The target is a NarL-family DNA-binding response regulator from Anoxybacillus, with a truncated N-terminal REC domain.

Target sequence: MLNQHHGYEYIYSISFDILIMHIPILDTKTLEWVRRSKRQSPIIHFILICPCYYPAVVSTAYEAGVSAIVTSEIFKTQFPNILQQVANGQTLFLIEQQPPLCKLNDTEIRILQMVSNDFTNRQISEKLNISKRTVERHLSSCFEKLGAHSRAGAIAAAMRLKLIE

Starting nanobody, numbered sequentially along the chain: DVQLVESGGGLVQPGGSLRLSCAASGFISSIKLMGWFRQAPGKEREFIGAINIGKNILFYAVSVKGRFTISRDNSKNTLYLQMNSLRPEDTAVYYCAATEDEWPFDDFEYAYWGQGTLVTVSS

Folding the sequences together gives this model.
Amino acid sequence: MLNQHHGYEYIYSISFDILIMHIPILDTKTLEWVRRSKRQSPIIHFILICPCYYPAVVSTAYEAGVSAIVTSEIFKTQFPNILQQVANGQTLFLIEQQPPLCKLNDTEIRILQMVSNDFTNRQISEKLNISKRTVERHLSSCFEKLGAHSRAGAIAAAMRLKLIE
Amino acid sequence: DVQLVESGGGLVQPGGSLRLSCAASGFISSIKLMGWFRQAPGKEREFIGAINIGKNILFYAVSVKGRFTISRDNSKNTLYLQMNSLRPEDTAVYYCAATEDEWPFDDFEYAYWGQGTLVTVSS
């Protein structure tokens, strides 16, 4: 059995080496934990139940060793089929191109647009009349929602999704 | 070049089923991903699902998972879309698409397209 680093752990089925994780926001830290766990126990199949994520993170999830990403509704209705597919070695990713629950809010979009125009966090803080710490919190939220590891990555993801520019 | 030819479209009643086929020919050895899109009149093209051939990965739009199934016959280089429990909202031109890229879900990233096959769901 693998330890859950992000507060989500479920032990599932004695006859399968399948770990099902409920993930509110799919971020790079979660995927890195999966990668390390997969190296330690390669026979474990990871199924992530995530209410929202952008398609750009799917390749990273595959490379980390994730066997499936599904929504809570689909998992509830198709549970036996999904388990059988994963147990048989099938990789399955559901794609929602406009996930409604993890959309960036207007402030996050505005901050990302300023970042794309080479504004520093201090300049954004001054322009929006909010603390630098608040700017940093908004950017951290953007990075998690976009599956990005850097400012450049976040801008690229936001442009691909047509959220800015 | 790669050629894609869809077939199997037609008129079907609500609740019915259709199976679409996409025959691929030409320089298909470089193709990594084959998939299905659809476009209703006046709407943007919508991703339905795809298969990554070499990695054996299935992708489905959330809106169609459970009703539509993608499969491939490697011996005939043919991609299938089995559509069950069809609704009037599924009325569209269905396109087969292919790419040398591994992870695209946006239509602009697919290099090769069929001409489409019309599916009409009407009582």
């Amino acid at each position: 059995m693998l330890n859950q680093h992000h507060g989500y752990e479920y032990i599932y089925s004695i006859s399968f080496d399948i770990l099902i994780m409920h993930i509110p926001i799919l971020d790079t830290k979660t995927l890195e934990w999966v990668r390390r766990s997969k190296r330690q126990s390669p026979i474990i199949h990871f199924i992530l139940i995530c209410p929202c994520y952008y398609p750009a993170v799917v390749s990273t999830a595959y490379e980390a060793g994730v066997s499936a990403i599904v929504t809570s509704e689909i998992f509830k209705t198709q549970f036996p089929n999904i388990l059988q597919q994963v147990a048989n070695g099938q990789t399955l990713f559901l794609i929602e191109q406009q996930p409604p629950l993890c959309k960036l809010n207007d402030t996050e979009i505005r901050i990302l647009q300023m970042v794309s125009n080479d504004f520093t966090n201090r300049q954004i803080s001054e322009k929006l009349n909010i603390s630098k710490r608040t700017v940093e919190r908004h950017l951290s939220s953007c990075f998690e929602k976009l599956g990005a590891h850097s400012r450049a990555g976040a801008i690229a993801a936001a442009m691909r999704l047509k959220l800015i520019e | 070049d790669v050629q894609l030819v869809e077939s199997g479209g037609g008129l079907v009643q609500p609740g019915g089923s259709l199976r679409l086929s996409c025959a691929a020919s030409g320089f298909i050895s470089s193709i990594k991903l084959m998939g299905w899109f659809r476009q209703a009149p006046g709407k943007e093209r919508e991703f339905i699902g795809a298969i990554n051939i070499g990695k054996n990965i299935l992708f489905y739009a959330v809106s169609v998972k459970g009703r539509f199934t993608i499969s491939r016959d490697n011996s005939k280089n043919t991609l299938y879309l089995q559509m069950n429990s069809l609704r009037p909202e599924d009325t569209a031109v269905y396109y087969c698409a292919a790419t040398e890229d591994e992870w695209p879900f946006d239509d602009f990233e697919y290099a090769y397209w069929g001409q489409g096959t019309l599916v009409t769901v009407s009582s």

Every structure and binding effect we look at here is a computed prediction, and none has been measured in an experiment.

## Step 1: I57L, E100N and Y110N

Taken together, I57L, E100N and Y110N are predicted to disfavor binding, so the starting design remains our template, the best design so far. Binder I57, in CDR2, rests against target Y62, T91 and F93, and leucine keeps all those partners. The two CDR3 positions have no lasting contact before or after. Elsewhere, some contacts appear, while the backbone of binder F105 loses its hydrogen bond to target Q97. None of this clearly explains the decline.

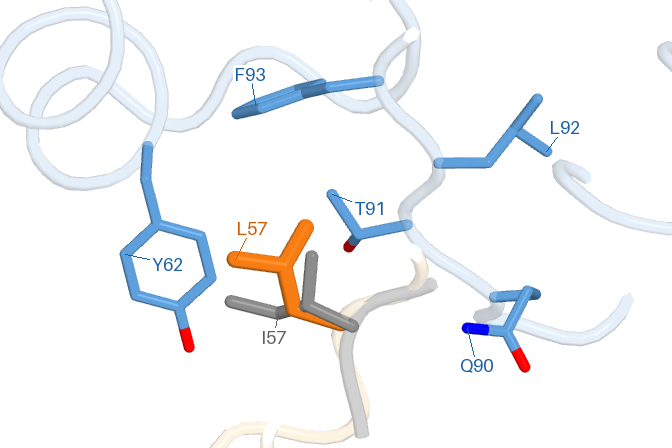
Here is I57L beside target Y62, Q90, T91, L92 and F93, with the old side chain gray, the new one orange and the target residues blue. The close-ups each come from a single predicted structure, whose polar contacts are dashed; only those that persist from model to model count as bonds in the text.

## Step 2: I57N and W103Y

We make I57N and W103Y, and the modelled binder now binds far less readily. In the template, binder W103 reaches from CDR3 to a helix bearing target V58, S59 and Y62, sharing that tyrosine with binder I57. The variant cannot be placed reliably on the target. Adding polar groups to this largely nonpolar patch may be costly, but we cannot separate the two changes.

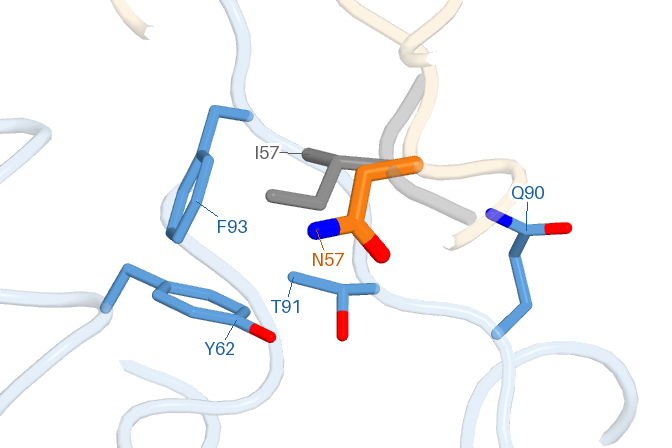
I57N is laid onto the template's pose, near target Y62, Q90, T91 and F93.

## Step 3: F59V and W103V

F59V and W103V are expected to render the binder much less potent than the template. Binder F59 lies against target F93 and I95, on a strand, while binder W103 covers the helix. With valine at both positions, no dependable binding arrangement emerges. Valine is still hydrophobic, so the likely problem is the loss of two broad aromatic surfaces.

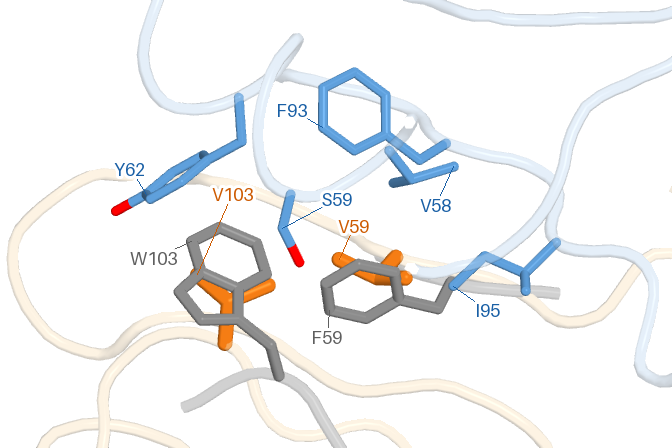
F59V and W103V appear with target V58, S59, Y62, F93 and I95.

## Step 4: N56H, L58T and F105L

For N56H, L58T and F105L, the prediction is a large reduction in affinity. Binder N56 hydrogen-bonds through its backbone to target Q90. Binder L58 leans on that glutamine and pairs its backbone with target T91 and F93, as neighboring strands do in a sheet. Binder F105 touches target P55 and I95. The variant's position is uncertain, so we cannot tell which of these interactions gives way.

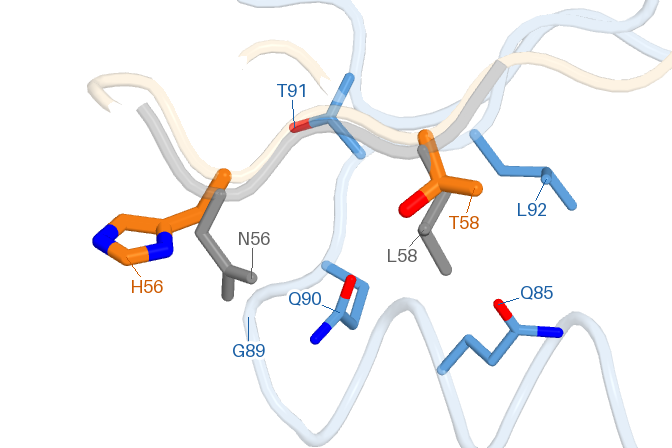
We see L58T and N56H with target Q85, G89, Q90, T91 and L92.

## Step 5: W103F

With W103F in place, the target is predicted to be engaged about as well as by the template, which we keep. The smaller ring stays against target S59 and Y62 but lets go of target V58, which binder F105 picks up. That suggests phenylalanine can do most of tryptophan's job here.

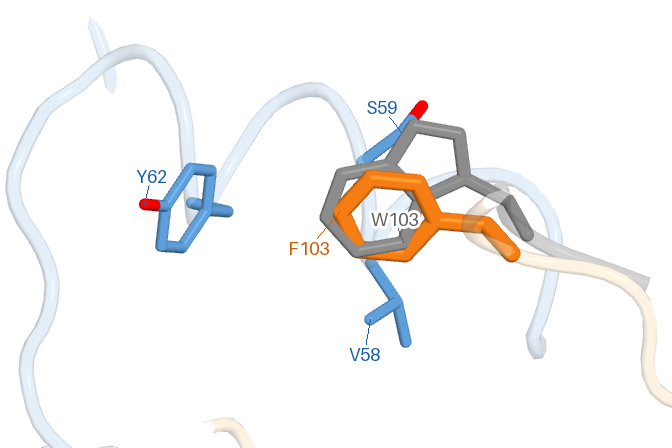
W103F is shown beside target V58, S59 and Y62.

## Step 6: L58I and F59D

With L58I and F59D, the binder is computed to bind far less tightly, and there is no trustworthy pose to inspect. Aspartate would put a charge where the binder's ring meets hydrophobic target F93 and I95, and stripping water from a charge is expensive. That is a plausible cause, though isoleucine may also fit poorly beside target Q90.

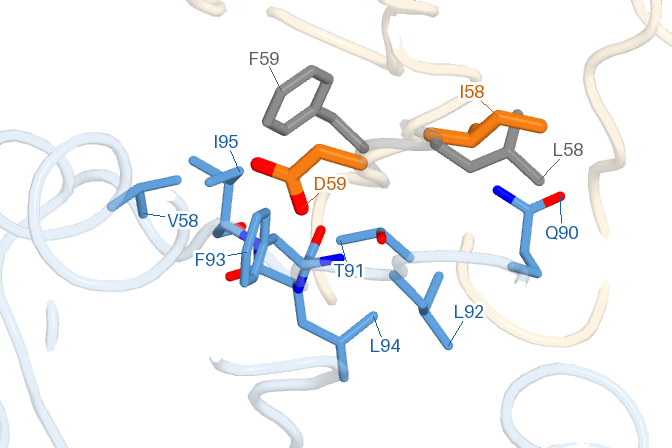
L58I and F59D are overlaid on the template's pose, with target V58, Q90, T91, L92, F93, L94 and I95.

## Step 7: L58N

Taken on its own, L58N strongly disfavors binding in the model, which no longer settles on a complex. The hydrogen bonds from binder position 58 to target T91 and F93 use backbone atoms, and asparagine has those too. We can infer that the side chain matters, perhaps because leucine covers target Q90 and shelters the paired strands from water.

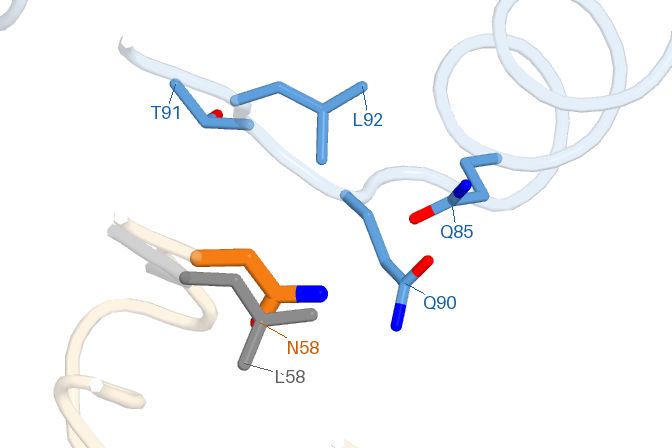
L58N is drawn with target Q85, Q90, T91 and L92.

## Step 8: E100N and D106E

We introduce E100N and D106E, and the binder is now predicted to bind more readily. This becomes the template. Binder position 100 makes no persistent contact either way. Binder D106 only grazes target Q97 and R160, and the longer glutamate grazes just Q97. In the framework, binder V62 gains contact with target T71. These small shifts do not really explain the gain or tell us which change earns it.

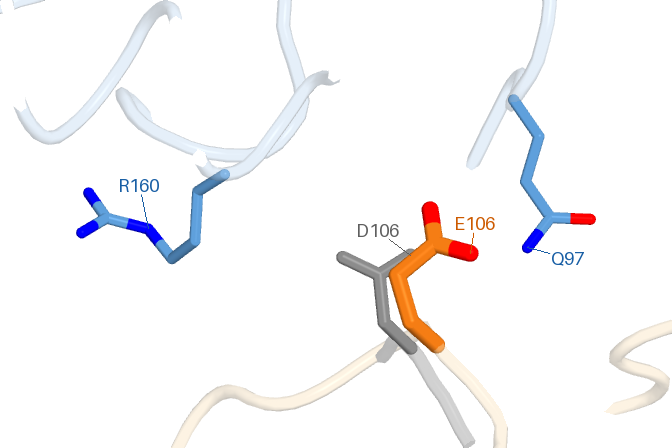
D106E appears alongside target Q97 and R160.

## Step 9: L58N and F59L

L58N and F59L are predicted to leave the binder far less potent than our new template. The variant has no well-defined place on the target. Leucine offers target F93 and I95 less surface than phenylalanine does, but L58N alone is already very damaging in step 7, so we learn little about F59L.

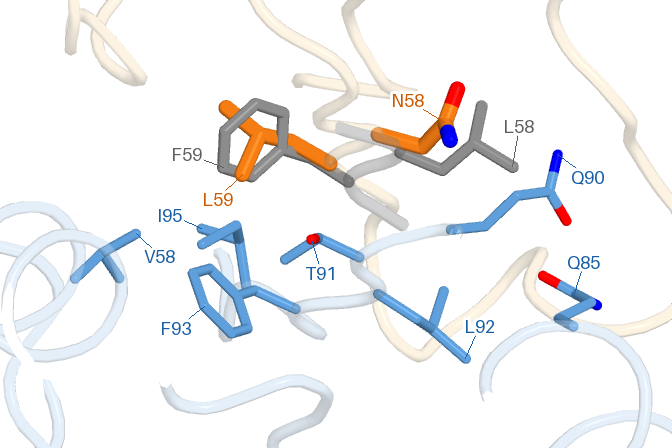
Here are L58N and F59L with target V58, Q85, Q90, T91, L92, F93 and I95.

## Step 10: E109R

The change E109R is classed by the prediction as strongly affinity-reducing. Binder E109, in CDR3, only brushes target R160, yet with arginine there the complex cannot be modelled convincingly. Charges act at a distance, so the reversal may turn an attraction into a repulsion. It could also reshape the loop.

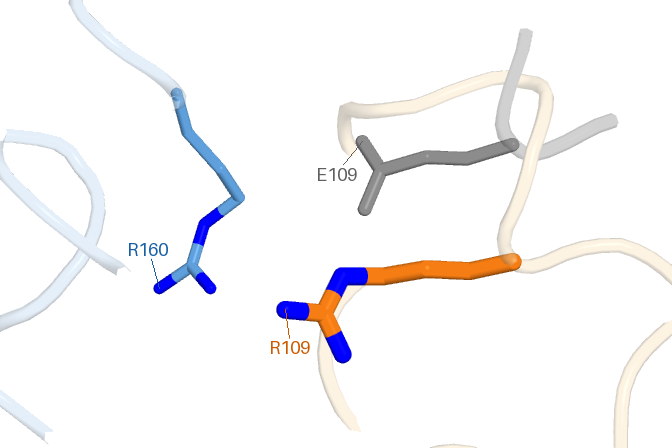
E109R is shown with target R160.

## Step 11: I57S, L58F and F105W

With I57S, L58F and F105W in place, predicted engagement is worse than with the template. The serine hydrogen-bonds to target T91 but gives up isoleucine's packing against target Y62, T91 and F93. Binder F58 keeps leucine's contacts. Binder W105 adds target V58 but loses the bond to target Q97, and binder N56 loses its bond to target Q90. The missing hydrophobic bulk at binder position 57 is one reasonable suspect.

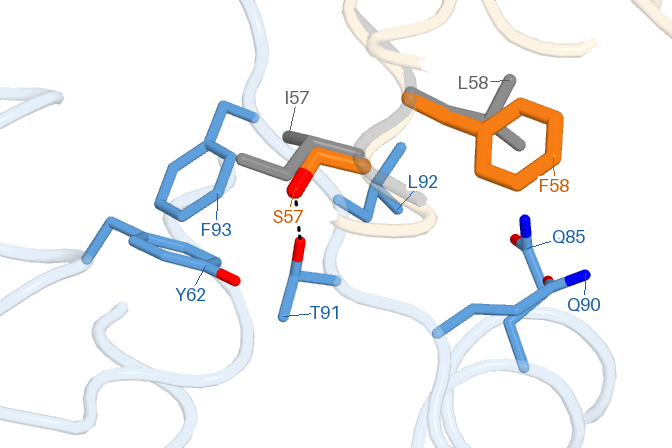
L58F and I57S appear with target Y62, Q85, Q90, T91, L92 and F93.

## Step 12: F59V and F105V

With F59V and F105V, the binder is expected to hold the target much less tightly. Binder V59 still reaches target F93 and I95, and binder V105 still reaches target P55 and I95, although its backbone bond to target Q97 is gone. The packing partners are the same, then, but short side chains probably cover them less completely than rings do.

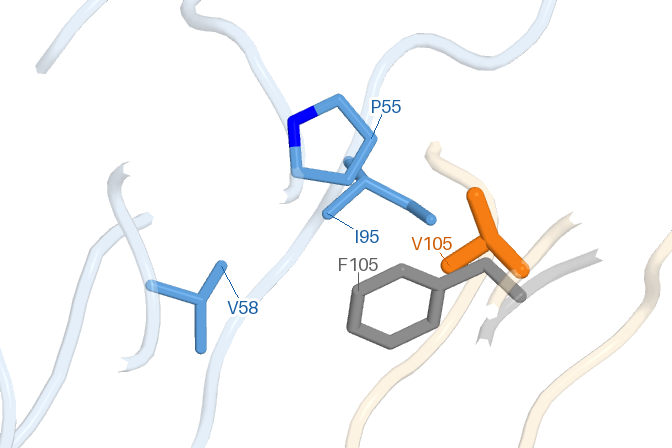
We see F105V beside target P55, V58 and I95.

## Step 13: I57L, L58Y and F105G

As a group, I57L, L58Y and F105G are computed to disfavor binding. Both CDR2 positions keep their partners, and binder N56 trades its bond to target Q90 for bonds to the backbone of target G89 and T91. Glycine, however, loses the contacts of binder F105 with target P55, I95 and Q97. That loss, along with a floppier loop, may outweigh any benefit along the strand.

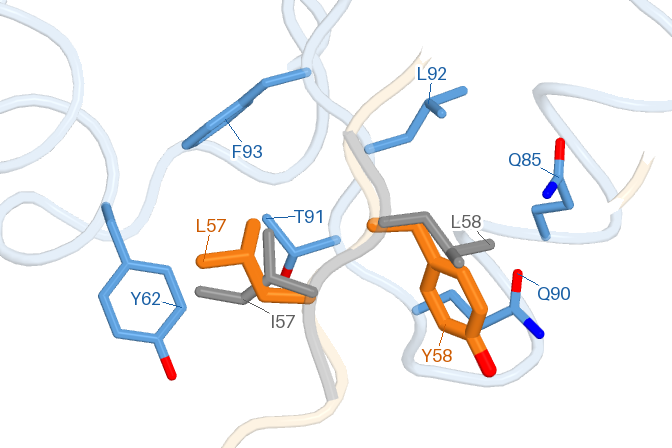
L58Y and I57L are drawn with target Y62, Q85, Q90, T91, L92 and F93.

## Step 14: K55N and F105L

We make K55N and F105L, and the binder now binds far less readily in the prediction. In the template, the long chain of binder K55 lies against target Y62, and binder F105 meets target P55 and I95. Both replacements are smaller and might loosen that packing, but without a reliable structure this remains a guess.

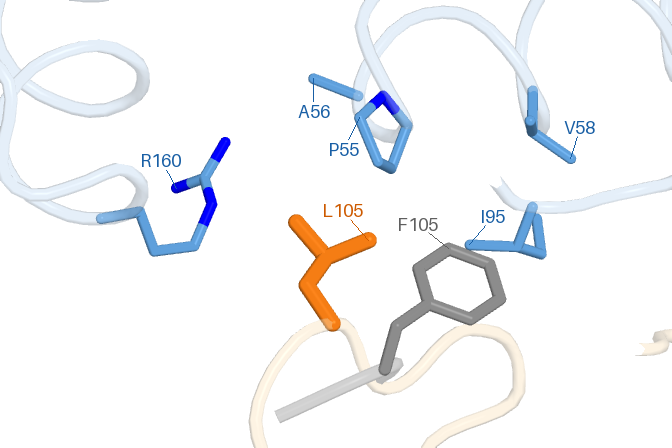
F105L is placed on the template's pose, near target P55, A56, V58, I95 and R160.

## Step 15: L58Y

L58Y is predicted to make the binder more potent than the template, and we carry it forward. Tyrosine preserves the packing against target Q90 and the backbone pairing with target T91 and F93. Binder N56 again switches from target Q90 to the backbone of target G89 and T91, while binder K65 exchanges a hydrogen bond to target Q78 for one to target Q85. The larger side chain may seat CDR2 so that the strand pairing extends further.

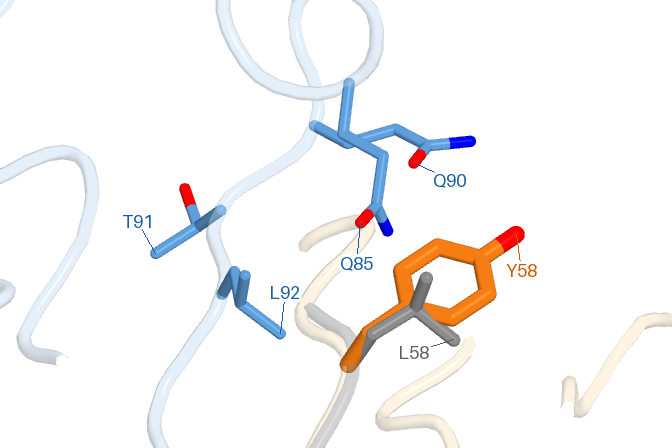
L58Y is shown with target Q85, Q90, T91 and L92, with the old binder laid onto the new pose.

## Step 16: I57V, Y58L and F105Y

The combination of I57V, Y58L and F105Y comes out as affinity-reducing in the model. Both CDR2 replacements retain their contacts, but binder N56 and K65 lose the hydrogen bonds they have just gained. Binder Y105 touches target P55, whereas F105 has no stable contact in this particular template. Undoing L58Y plausibly contributes to the decline, though the other changes may too.

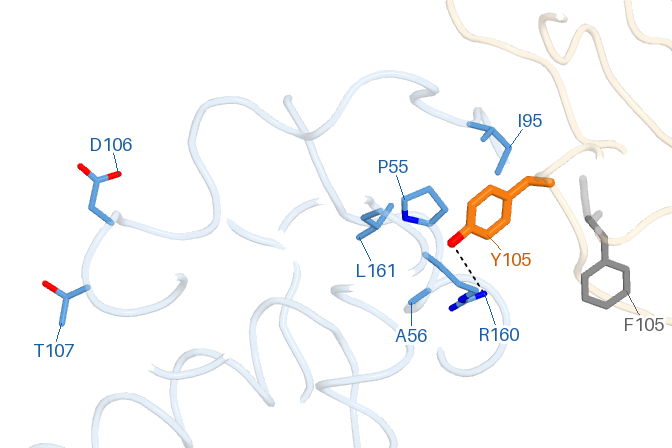
F105Y appears with target P55, A56, I95, D106, T107, R160 and L161.

## Step 17: Y58E

With Y58E in place, the target is predicted to be engaged far worse than by the template, and no credible pose remains. Glutamate replaces the ring lying against target Q90 with a flexible, charged group. Together with L58N, this suggests that the position needs a substantial nonpolar surface, even though its partner is a polar residue.

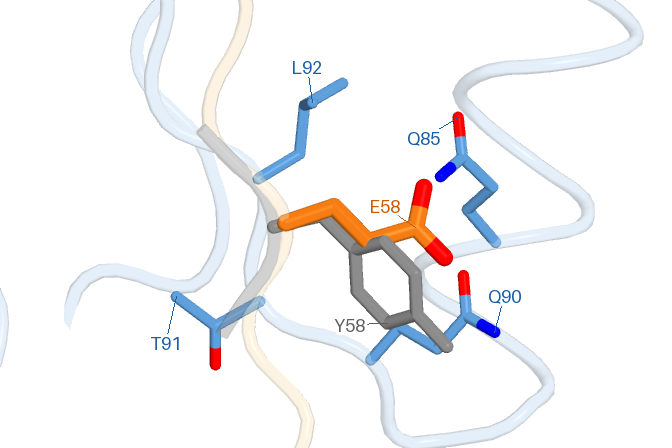
Y58E is superimposed on the template's pose, beside target Q85, Q90, T91 and L92.

## Step 18: D101R, W103F and P104A

With D101R, W103F and P104A, the binder is predicted to bind more tightly, and all three changes stay. Binder F103 meets target V58, S59 and Y62, just as tryptophan does, while binder positions 101 and 104 have no sustained contact before or after. Since W103F alone is roughly neutral on an earlier template, altered loop charge or shape may be helping. The contacts do not settle the question.

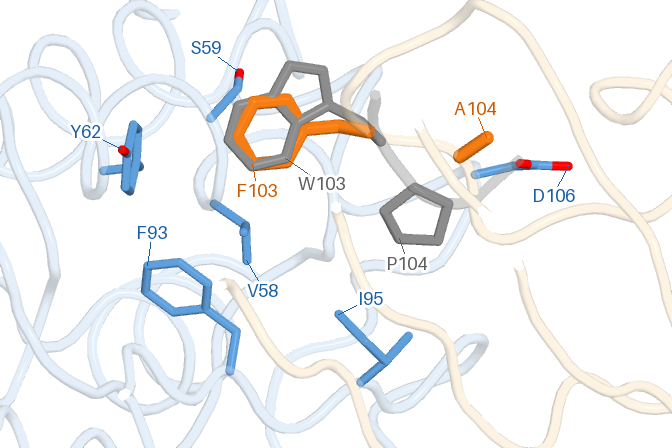
W103F and P104A are drawn with target V58, S59, Y62, F93, I95 and D106.

## What this target wants from a binder

The best design overall comes from step 18. It carries L58Y, E100N, D101R, W103F, P104A and D106E, and it is predicted to bind far better than the starting nanobody, with a confidently modelled interface.

Final sequence: DVQLVESGGGLVQPGGSLRLSCAASGFISSIKLMGWFRQAPGKEREFIGAINIGKNIYFYAVSVKGRFTISRDNSKNTLYLQMNSLRPEDTAVYYCAATNREFAFEDFEYAYWGQGTLVTVSS

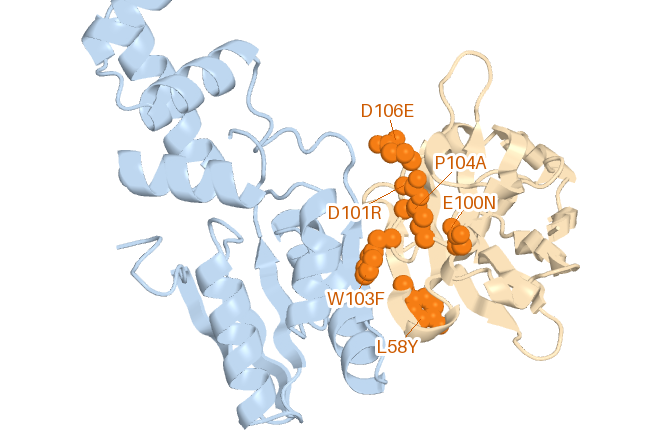
The whole final complex shows the target in pale blue and the binder in pale orange, with side chains that differ from the start as orange spheres.

The predictions favor a binder that pairs with the target strand running from T91 to I95. Binder N56, Y58, Y60 and V62 supply the backbone hydrogen bonds, and the framework adds packing through F47, Y60, V62 and K65. Along the binder's CDR2, the favored side chains are isoleucine at 57, against target Y62, T91 and F93; tyrosine ahead of leucine at 58, against target Q90; and phenylalanine at 59, against target F93 and I95.

In CDR3, they favor phenylalanine or tryptophan at 103, facing the target helix, and phenylalanine at 105, beside target P55 and I95. The case for binder positions 57, 59 and 105 is less direct, because they only ever change in company. CDR3 changes that barely alter the contacts can also improve predicted binding.

What the predictions most clearly tell us to avoid is asparagine or glutamate at binder position 58, and arginine in place of binder E109, near target R160. Combinations that put small or polar residues at binder positions 57, 59, 103 or 105 also fare poorly. The favored binder keeps the strands paired and surrounds them with large, mostly nonpolar side chains.